The target is a head decoration protein from Actinomadura, possibly just one domain of it.

Target sequence: MFTPATRDAVMDGTSIAALCTHASLHTADPGGTGASEVAGGSYARVAVTWAASSGGTKTLTAAVTLQIPAGTTFTHFGLWSAVSGGTFRGGELLSALQSYPTGGTFDLSISIPST

Starting minibinder sequence: SRNIESEVTQKGDDEIVVDVQDEERKITMKVNKDGGVIGSVSIDTDDEEEARNFKEKAYKELKEFAKKAANMSFEELKEAAEEMRKKLEEIISQ

The two are predicted to dock like this:
């Protein structure tokens, strides 16, 4: 899920909310650098905010909406320090593969368990 | 060997559902008449590497189907869904 550098920053006392300010979608495994990010159309990373942790789980305050270009299939989400460029903080498989032949919008919810 | 259940179902006149599962694993692919795909993959295991490997194999096949589905008629989607059912059975049987 998180990169090693992100885990180090959290263990050193930097909050997930401070590290992960934007979310992305990816057409393949983003690896350690955030590869394979969706591109084109009106797609852009979206700002996220996090609720206070509960039960060892960190959750977005609300689902965020991303614009999906036509002809896009995506499988992963990613977390970043910025809307563009920045540092890739980590990513994970979505609960389901999504394919949008004519485009549309996707609502992303994220919960990160401690276990 | 495991008991694998698989089924292709038409929901109304605009969606096809492929369900393949055994006691521990399930893959569901929904494709609508416009070629949109939602592919759900789950596995009940304590082995995180096994879960990741299974999901990656399943998502690879679902992604390949999704690429083709965008250019298919609904009748072609029905035929392709049956072929996909067989591929997903193979993934679960491994």
């Amino acid at each position: 899920m998180f990169t090693p550098a992100t885990r180090d920053a959290v263990m050193d006392g930097t909050s997930i909310a401070a590290l992960c300010t934007h979310a992305s979608l990816h057409t393949a495994d983003p690896g350690g650098t955030g590869a394979s990010e969706v591109a084109g159309g009106s797609y852009a990373r979206v700002a996220v905010t996090w609720a206070a942790s509960s039960g060892g789980t960190k959750t977005l305050t609300a689902a965020v909406t991303l614009q999906i270009p036509a002809g896009t299939t995506f499988t992963h989400f990613g977390l970043w320090s910025a809307v563009s460029g920045g540092t890739f903080r980590g990513g994970e498989l979505l609960s389901a593969l999504q394919s949008y032949p004519t485009g549309g919008t996707f609502d992303l919810s994220i919960s990160i368990p401690s276990t | 060997s495991r008991n694998i259940e698989s089924e292709v179902t038409q929901k109304g006149d605009d969606e096809i559902v492929v369900d393949v599962q055994d006691e521990e694993r399930k893959i569901t692919m929904k494709v609508n008449k416009d070629g949109g795909v939602i592919g759900s993959v789950s596995i009940d295991t304590d082995d995180e590497e096994e879960a990741r490997n299974f999901k990656e194999k399943a998502y690879k096949e679902l992604k390949e189907f999704a690429k083709k589905a965008a250019n298919m008629s609904f009748e072609e989607l029905k035929e392709a869904a049956e072929e996909m059912r067989k591929k997903l059975e193979e993934i679960i049987s491994q």

The structures and effects on binding described here are a computer model's best guesses, not measurements.

## Mutant 1: Gly36→Asn and Ser40→Thr

Both substitutions lie in the binder's fourth strand, where Gly36 grazes the target's Ser99 and Pro101, and Ser40 grazes its Ser95 and Ala96. The predicted effect is negative, so the starting design remains the current lead. The mutant has no dependable docked position. Either larger side chain might disturb the strand, but their effects cannot be separated.

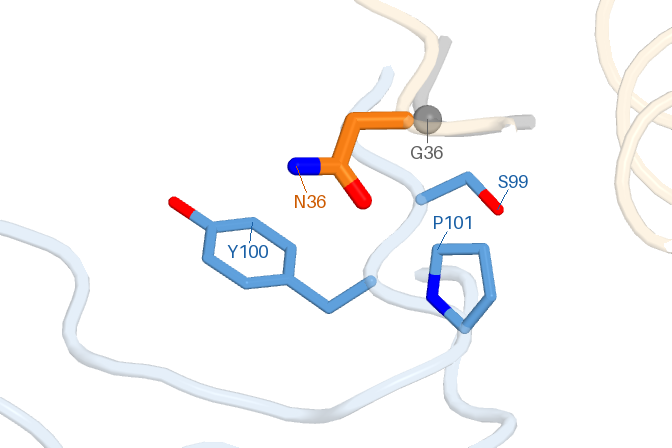
Gly36→Asn near the target's Ser99, Tyr100 and Pro101, with the old side chain in gray, the new one in orange and target residues in blue. The close-ups each come from a single predicted structure, whose polar contacts are dashed; a bond that most other predictions lack is treated as absent in the text.

## Mutant 2: Gly39→Phe and Val41→Ile

In the same binder strand, Gly39 forms a backbone-to-backbone hydrogen bond with the target's Leu97, while Val41 lightly touches the target's Ser95. Together the substitutions have a strongly negative predicted effect and are dropped. No convincing complex emerges. A ring replacing glycine is the more drastic change, though this pair alone cannot assign the blame.

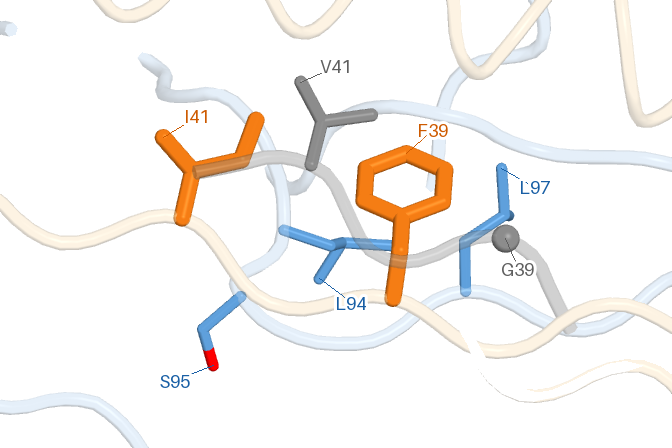
Gly39→Phe and Val41→Ile beside the target's Leu94, Ser95 and Leu97.

## Mutant 3: Gly39→Leu

Here the binder changes only at Gly39, the backbone partner of the target's Leu97. The predicted effect is sharply negative, and the glycine stays. The model cannot place this mutant with confidence. Leucine has the backbone groups to make the same bond, so its side chain probably gets in the way as the two strands approach.

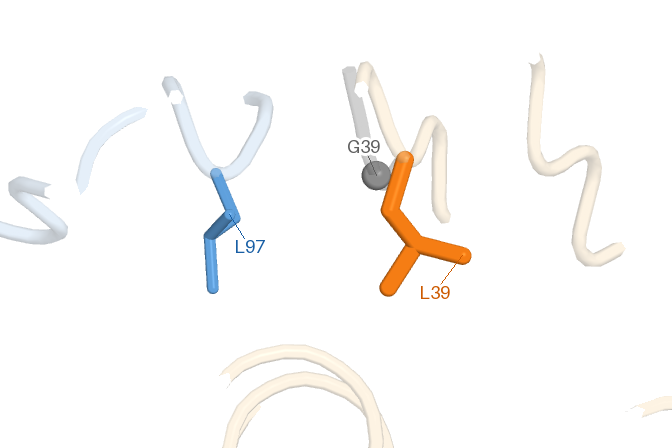
Gly39→Leu opposite the target's Leu97.

## Mutant 4: Ile38→Gln

Ile38, also in the binder's fourth strand, brushes the target's Ala96, Leu97 and Gln98. With glutamine the predicted effect is negative, and the current lead is unchanged. Gln38 does gain a hydrogen bond to the target's Gln98. That bond may be worth less than isoleucine's nonpolar, β-branched side chain, a shape that favors an extended strand.

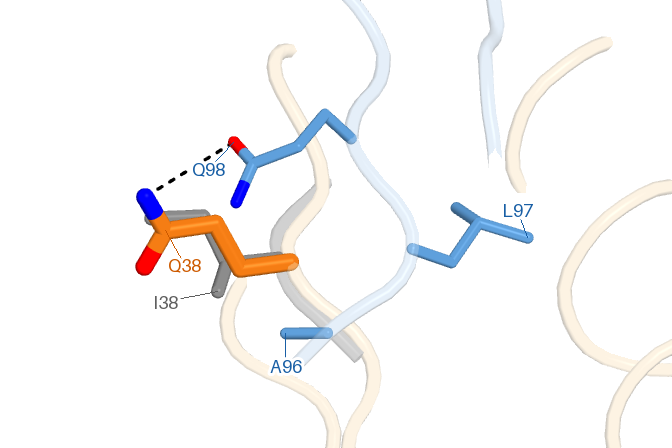
Ile38→Gln alongside the target's Ala96, Leu97 and Gln98.

## Mutant 5: Leu62→Met

Leu62 sits in the binder's first helix, just within reach of the target's Leu97. The substitution has a positive predicted effect, and this mutant becomes the current lead.

Met62 itself still only skims Leu97, and the gains appear elsewhere. The binder's Val41 makes a backbone-to-backbone hydrogen bond with the target's Ser95, its Arg52 forms a salt bridge with the target's Glu92, and its Tyr59 hydrogen-bonds to the backbone of the target's Ala96. Flexible, unbranched methionine may let helix and strand settle more closely against the target.

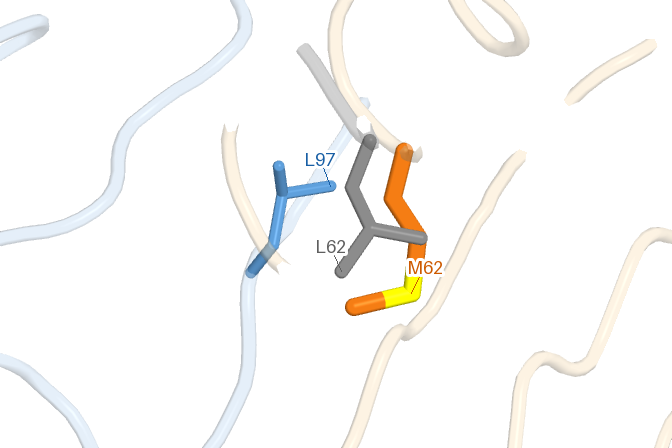
Leu62→Met near the target's Leu97.

## Mutant 6: Gly39→Tyr

Tyrosine replaces the binder's Gly39, whose main chain bonds to that of the target's Leu97. The predicted effect is heavily negative, so the Met62 design stays in front. No reliable binding arrangement is found. A ring is likely too bulky here, and its hydroxyl brings no evident relief.

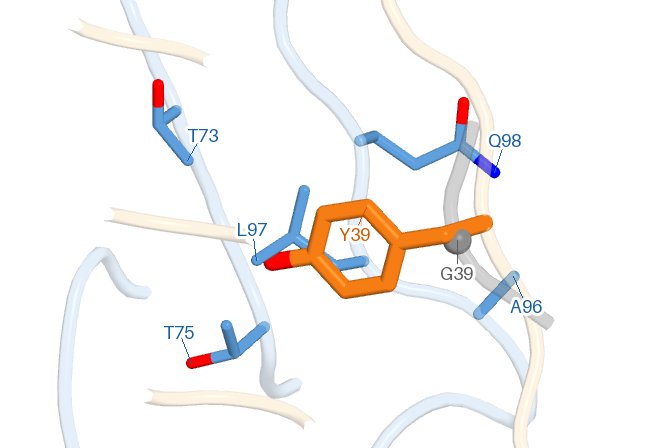
Gly39→Tyr laid onto the earlier design's pose, among the target's Thr73, Thr75, Ala96, Leu97 and Gln98.

## Mutant 7: Tyr59→Leu

From the binder's first helix, Tyr59 rests against the target's Thr75, Leu93, Ala96 and Leu97 and hydrogen-bonds to the target backbone at Leu94, Ser95 and Ala96. Leucine has a large negative predicted effect and is not kept.

Leu59 reaches only Leu97. The binder also loses the bond from Val41 to the target's Ser95, the salt bridge from Arg52 to the target's Glu92, and the packing of Lys55 against the target's Leu93. The larger side chain apparently seats the surrounding interface as well as filling its own patch.

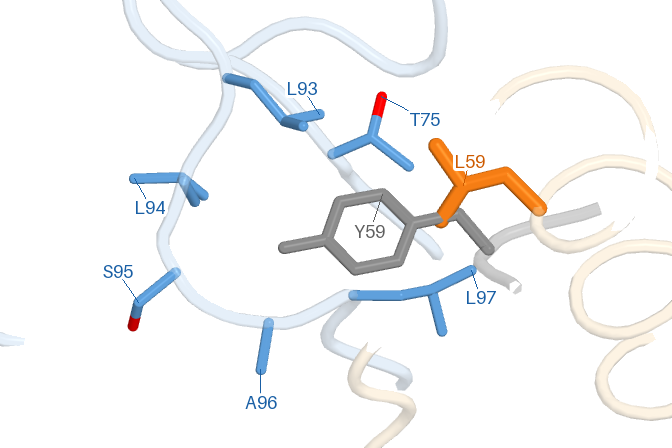
Tyr59→Leu facing the target's Thr75 and the stretch from Leu93 to Leu97.

## Mutant 8: Gly39→Phe

This time phenylalanine is the sole substitution, replacing the binder glycine that pairs with the target's Leu97. Its predicted effect is severely negative, and the current lead stands. Docking is again uncertain. Since the ring does this without any change to the binder's Val41, it could well account for the result of mutant 2.

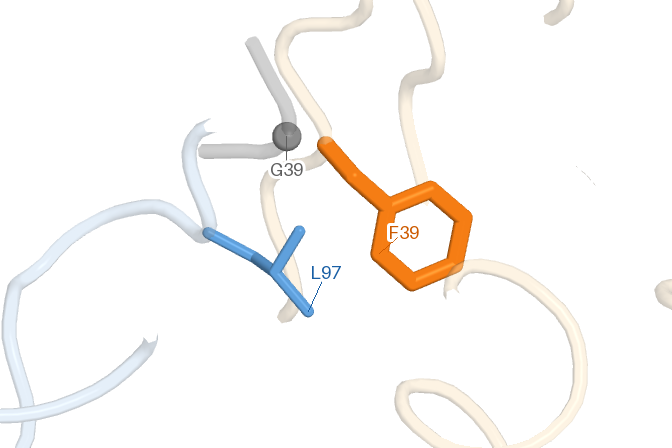
Gly39→Phe next to the target's Leu97.

## Mutant 9: Met62→Lys

The binder's Met62 makes glancing contact with the target's Leu97. For lysine the predicted effect is strongly negative, so methionine is retained. The mutant finds no well-defined position on the target. Lysine is also long and flexible, but its charge is probably costly in a nonpolar spot that accommodates leucine or methionine.

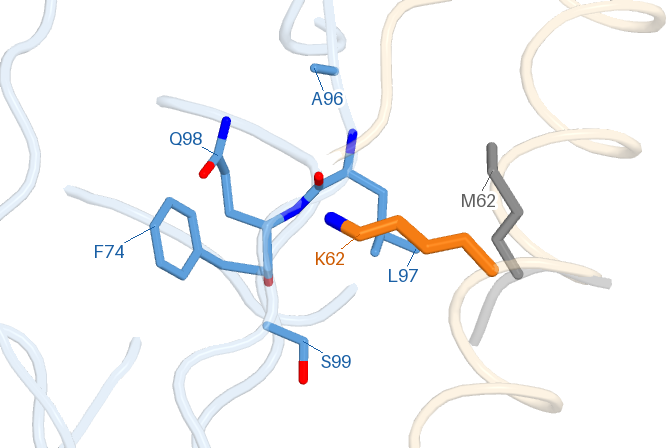
Met62→Lys laid onto the earlier design's pose, near the target's Phe74 and Ala96 to Ser99.

## Mutant 10: Lys63→Asp

Lys63, in the binder's first helix, hydrogen-bonds to the backbone of Thr27 in a target loop. The predicted effect of reversing its charge is neutral, and the current lead keeps lysine. Asp63 gives up that bond and only grazes the target's Thr73 and Leu97. The bond seems to add little, perhaps because water competes for it.

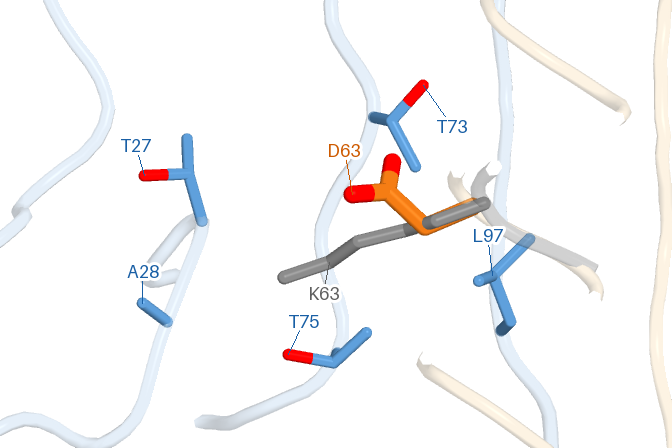
Lys63→Asp with the target's Thr27, Ala28, Thr73, Thr75 and Leu97.

## Mutant 11: Gly39→Ile

Isoleucine, a common strand residue, takes the place of the binder's Gly39 across from its backbone partner, the target's Leu97. The predicted effect is very negative, and the substitution is discarded. No trustworthy complex results, suggesting that a preference for strands cannot make up for a lack of room.

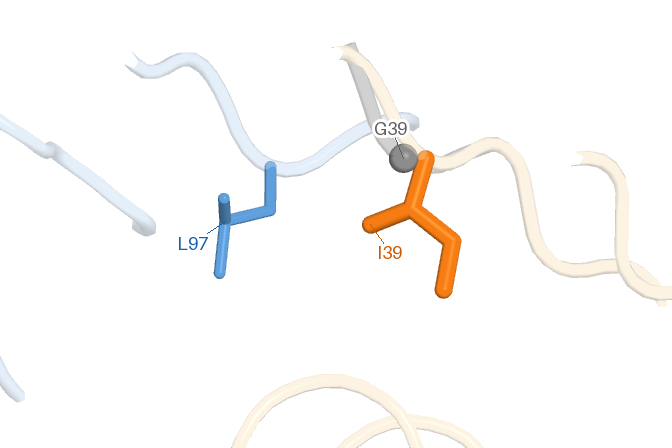
Gly39→Ile across from the target's Leu97.

## Mutant 12: Val37→Asn

Val37, in the binder's fourth strand, lies against the target's Leu97 and Ser99 and shares a backbone hydrogen bond with Ser99. Asparagine brings a large negative predicted effect, leaving the current lead in place. The model no longer settles on a docked structure. Although similar in size, asparagine is polar and less suited to strands, so it may undermine both packing and pairing.

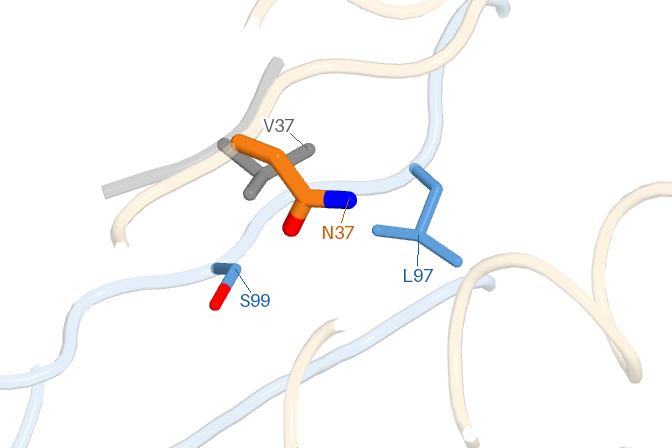
Val37→Asn beside the target's Leu97 and Ser99.

## Mutant 13: Gly39→Leu

The binder's Gly39, bonded through its backbone to the target's Leu97, changes to leucine again, now with Met62 in the helix. As in mutant 3, the predicted effect is sharply negative, and glycine remains. The placement is once more unreliable, so methionine does not appear to open any extra space.

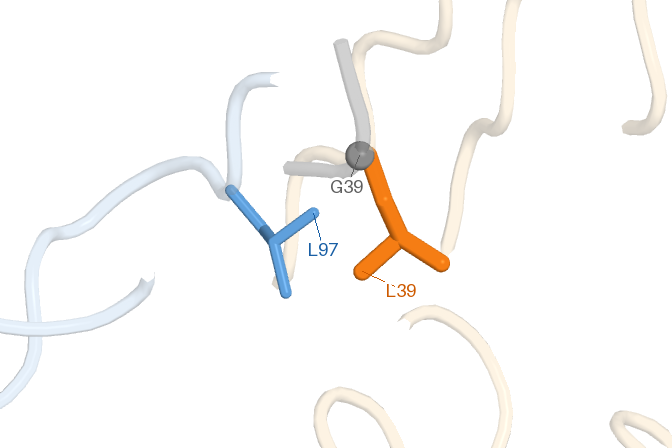
Gly39→Leu with the target's Leu97.

## Mutant 14: Tyr59→Phe

This substitution removes the hydroxyl from the binder's Tyr59, which packs against the target's Thr75, Leu93, Ala96 and Leu97 and hydrogen-bonds to its backbone from Leu94 to Ala96. The predicted effect is positive, making this the current lead, with both Met62 and Phe59.

Phe59 loses the hydrogen bonds but keeps the packing and extends it to the target's Leu94. Set beside the leucine mutant, this suggests that the broad aromatic ring is what matters. The hydroxyl's bonds may not repay the cost of taking it out of water.

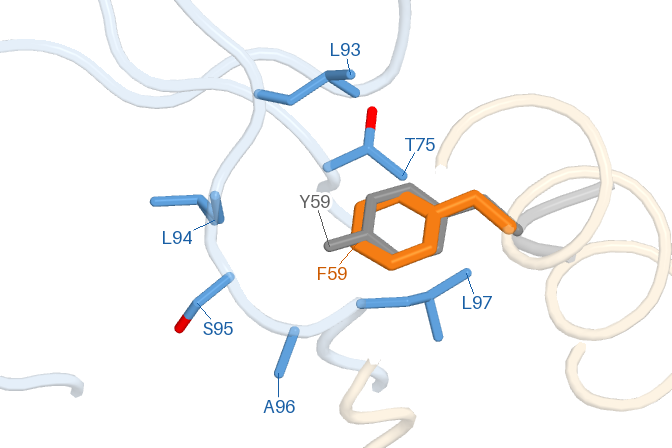
Tyr59→Phe against the target's Thr75 and Leu93 to Leu97.

## Mutant 15: Val37→Ile and Ile38→Val

Neighbors in the binder's strand trade identities. Val37 contacts the target's Leu97 and Ser99, with a backbone bond to the latter, while Ile38 now leans on the target's Gln98. The swap has a positive predicted effect, and both substitutions join the current lead.

Ile37 and Val38 make the same contacts as before, so the contacts do not explain the gain. Both positions stay nonpolar and β-branched and may simply fit more snugly, but neither can be credited alone.

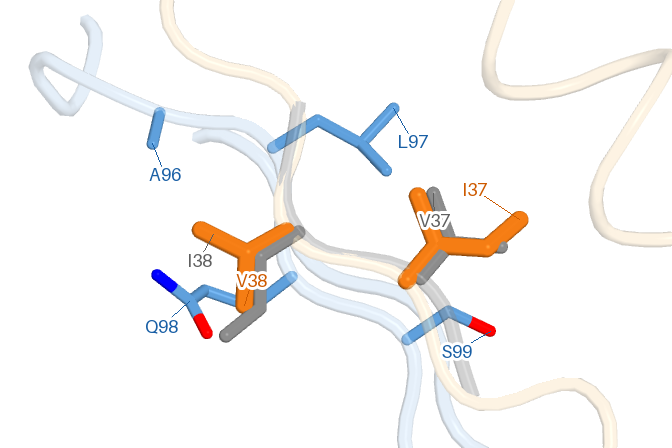
Val37→Ile and Ile38→Val along the target's Ala96, Leu97, Gln98 and Ser99.

## Mutant 16: Glu48→Asp

Glu48, in the binder's first helix, makes only faint contact with the target's Thr115. Shortening it has a negligible predicted effect, and the current lead keeps glutamate. Asp48 has no lasting contact with the target, which suggests the original one contributes little.

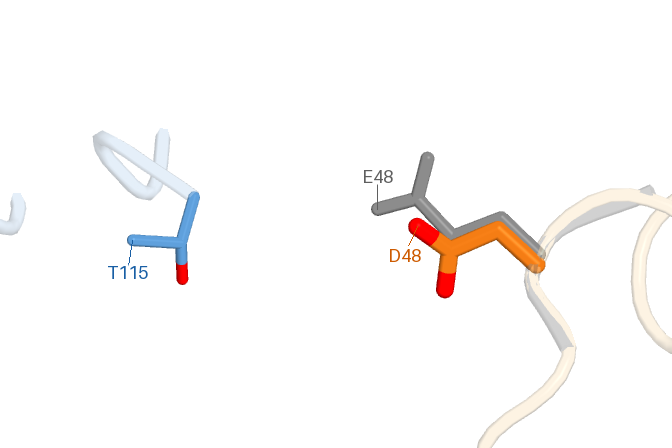
Glu48→Asp near the target's Thr115.

## Mutant 17: Lys55→Val and Phe59→Asn

On the binder's helix, Lys55 lies against the target's Leu93, and Phe59 covers the target's Thr75, Leu93, Leu94, Ala96 and Leu97. The combined predicted effect is strongly negative, and neither substitution is adopted. No credible docking remains. Losing the ring is a plausible cause, given mutant 7, but valine is short and a poor helix former, so it may share the blame.

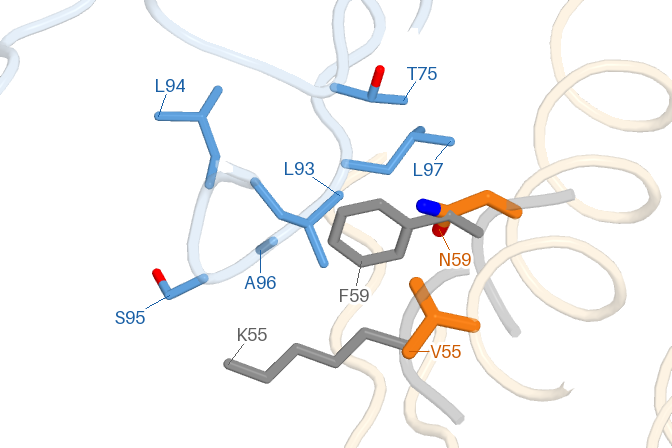
Lys55→Val and Phe59→Asn by the target's Thr75 and Leu93 to Leu97.

## Mutant 18: Ile37→Phe

The binder's Ile37 packs against the target's Leu97 and Ser99 and pairs with the Ser99 backbone. With phenylalanine the predicted effect is heavily negative, so isoleucine stays. Yet Phe37 keeps all these contacts, and the binder's Lys63 gains packing against the target's Leu97. The contacts do not account for the drop, though a ring may strain a site that suits valine and isoleucine.

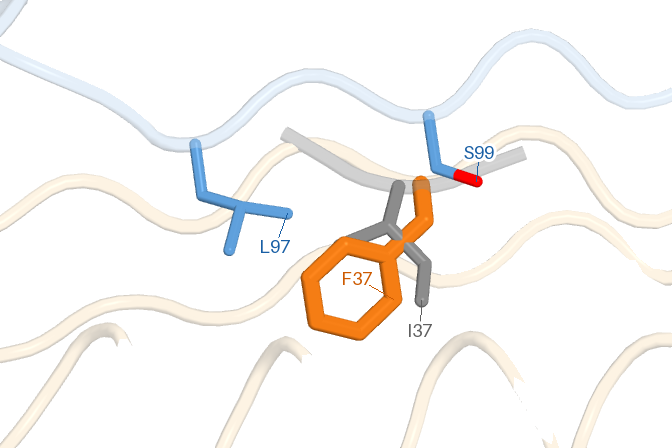
Ile37→Phe beside the target's Leu97 and Ser99.

## Mutant 19: Glu48→Asn

Asparagine removes the charge from the binder's Glu48, which just reaches the target's Thr115. The predicted effect is essentially neutral, and the current lead is unchanged. Like aspartate, Asn48 holds no steady contact with the target, so neither length nor charge seems important here.

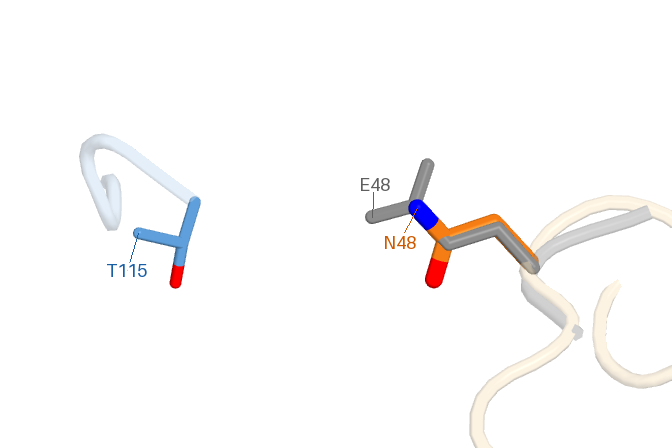
Glu48→Asn near the target's Thr115.

## The final design and what the target wants

The best design overall is mutant 15, which carries Val37→Ile, Ile38→Val, Tyr59→Phe and Leu62→Met. It is predicted to be far better than the starting design, and its interface is modelled with confidence.

Final sequence: SRNIESEVTQKGDDEIVVDVQDEERKITMKVNKDGGIVGSVSIDTDDEEEARNFKEKAFKEMKEFAKKAANMSFEELKEAAEEMRKKLEEIISQ

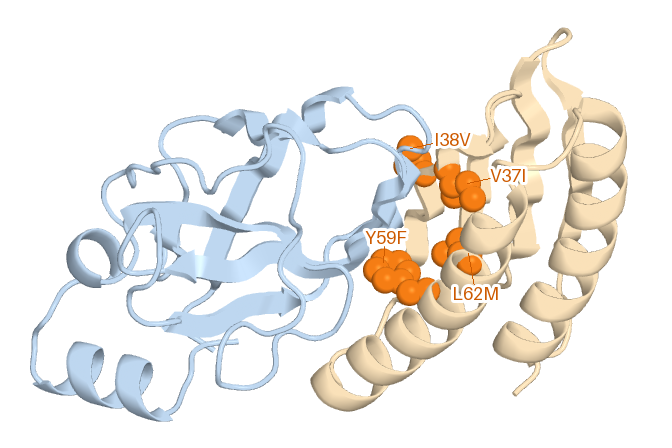
The whole final complex, with the target in pale blue, the binder in pale orange and the side chains that differ from the start as orange spheres.

The predictions favor a binder strand running along the target's Ser95 to Ser99, with backbone bonds from the binder's Ile37, Gly39 and Val41 to the target's Ser99, Leu97 and Ser95, respectively. Binder position 39 is best left as glycine, since leucine, isoleucine, phenylalanine and tyrosine all carry large predicted penalties, although small side chains are untested. Positions 37 and 38 favor nonpolar, β-branched residues over polar amides, and a phenylalanine ring is best avoided at 37.

On the binder's helix, the predictions favor an aromatic ring at 59, phenylalanine ahead of tyrosine, spanning the target's Thr75, Leu93, Leu94, Ala96 and Leu97. Position 62, which packs against the target's Leu97 in the final design, favors flexible, uncharged methionine and fares poorly with lysine. The binder's Arg52, Lys55 and Glu56 all rest on the target's Leu93, with Arg52 also pairing with the target's Glu92 and Glu56 lying near its like-charged Asp29, but none of these is tested alone. Binder positions 48 and 63 tolerate the substitutions tried. Overall, close nonpolar fit and unobstructed strand pairing are predicted to matter more than extra side-chain hydrogen bonds.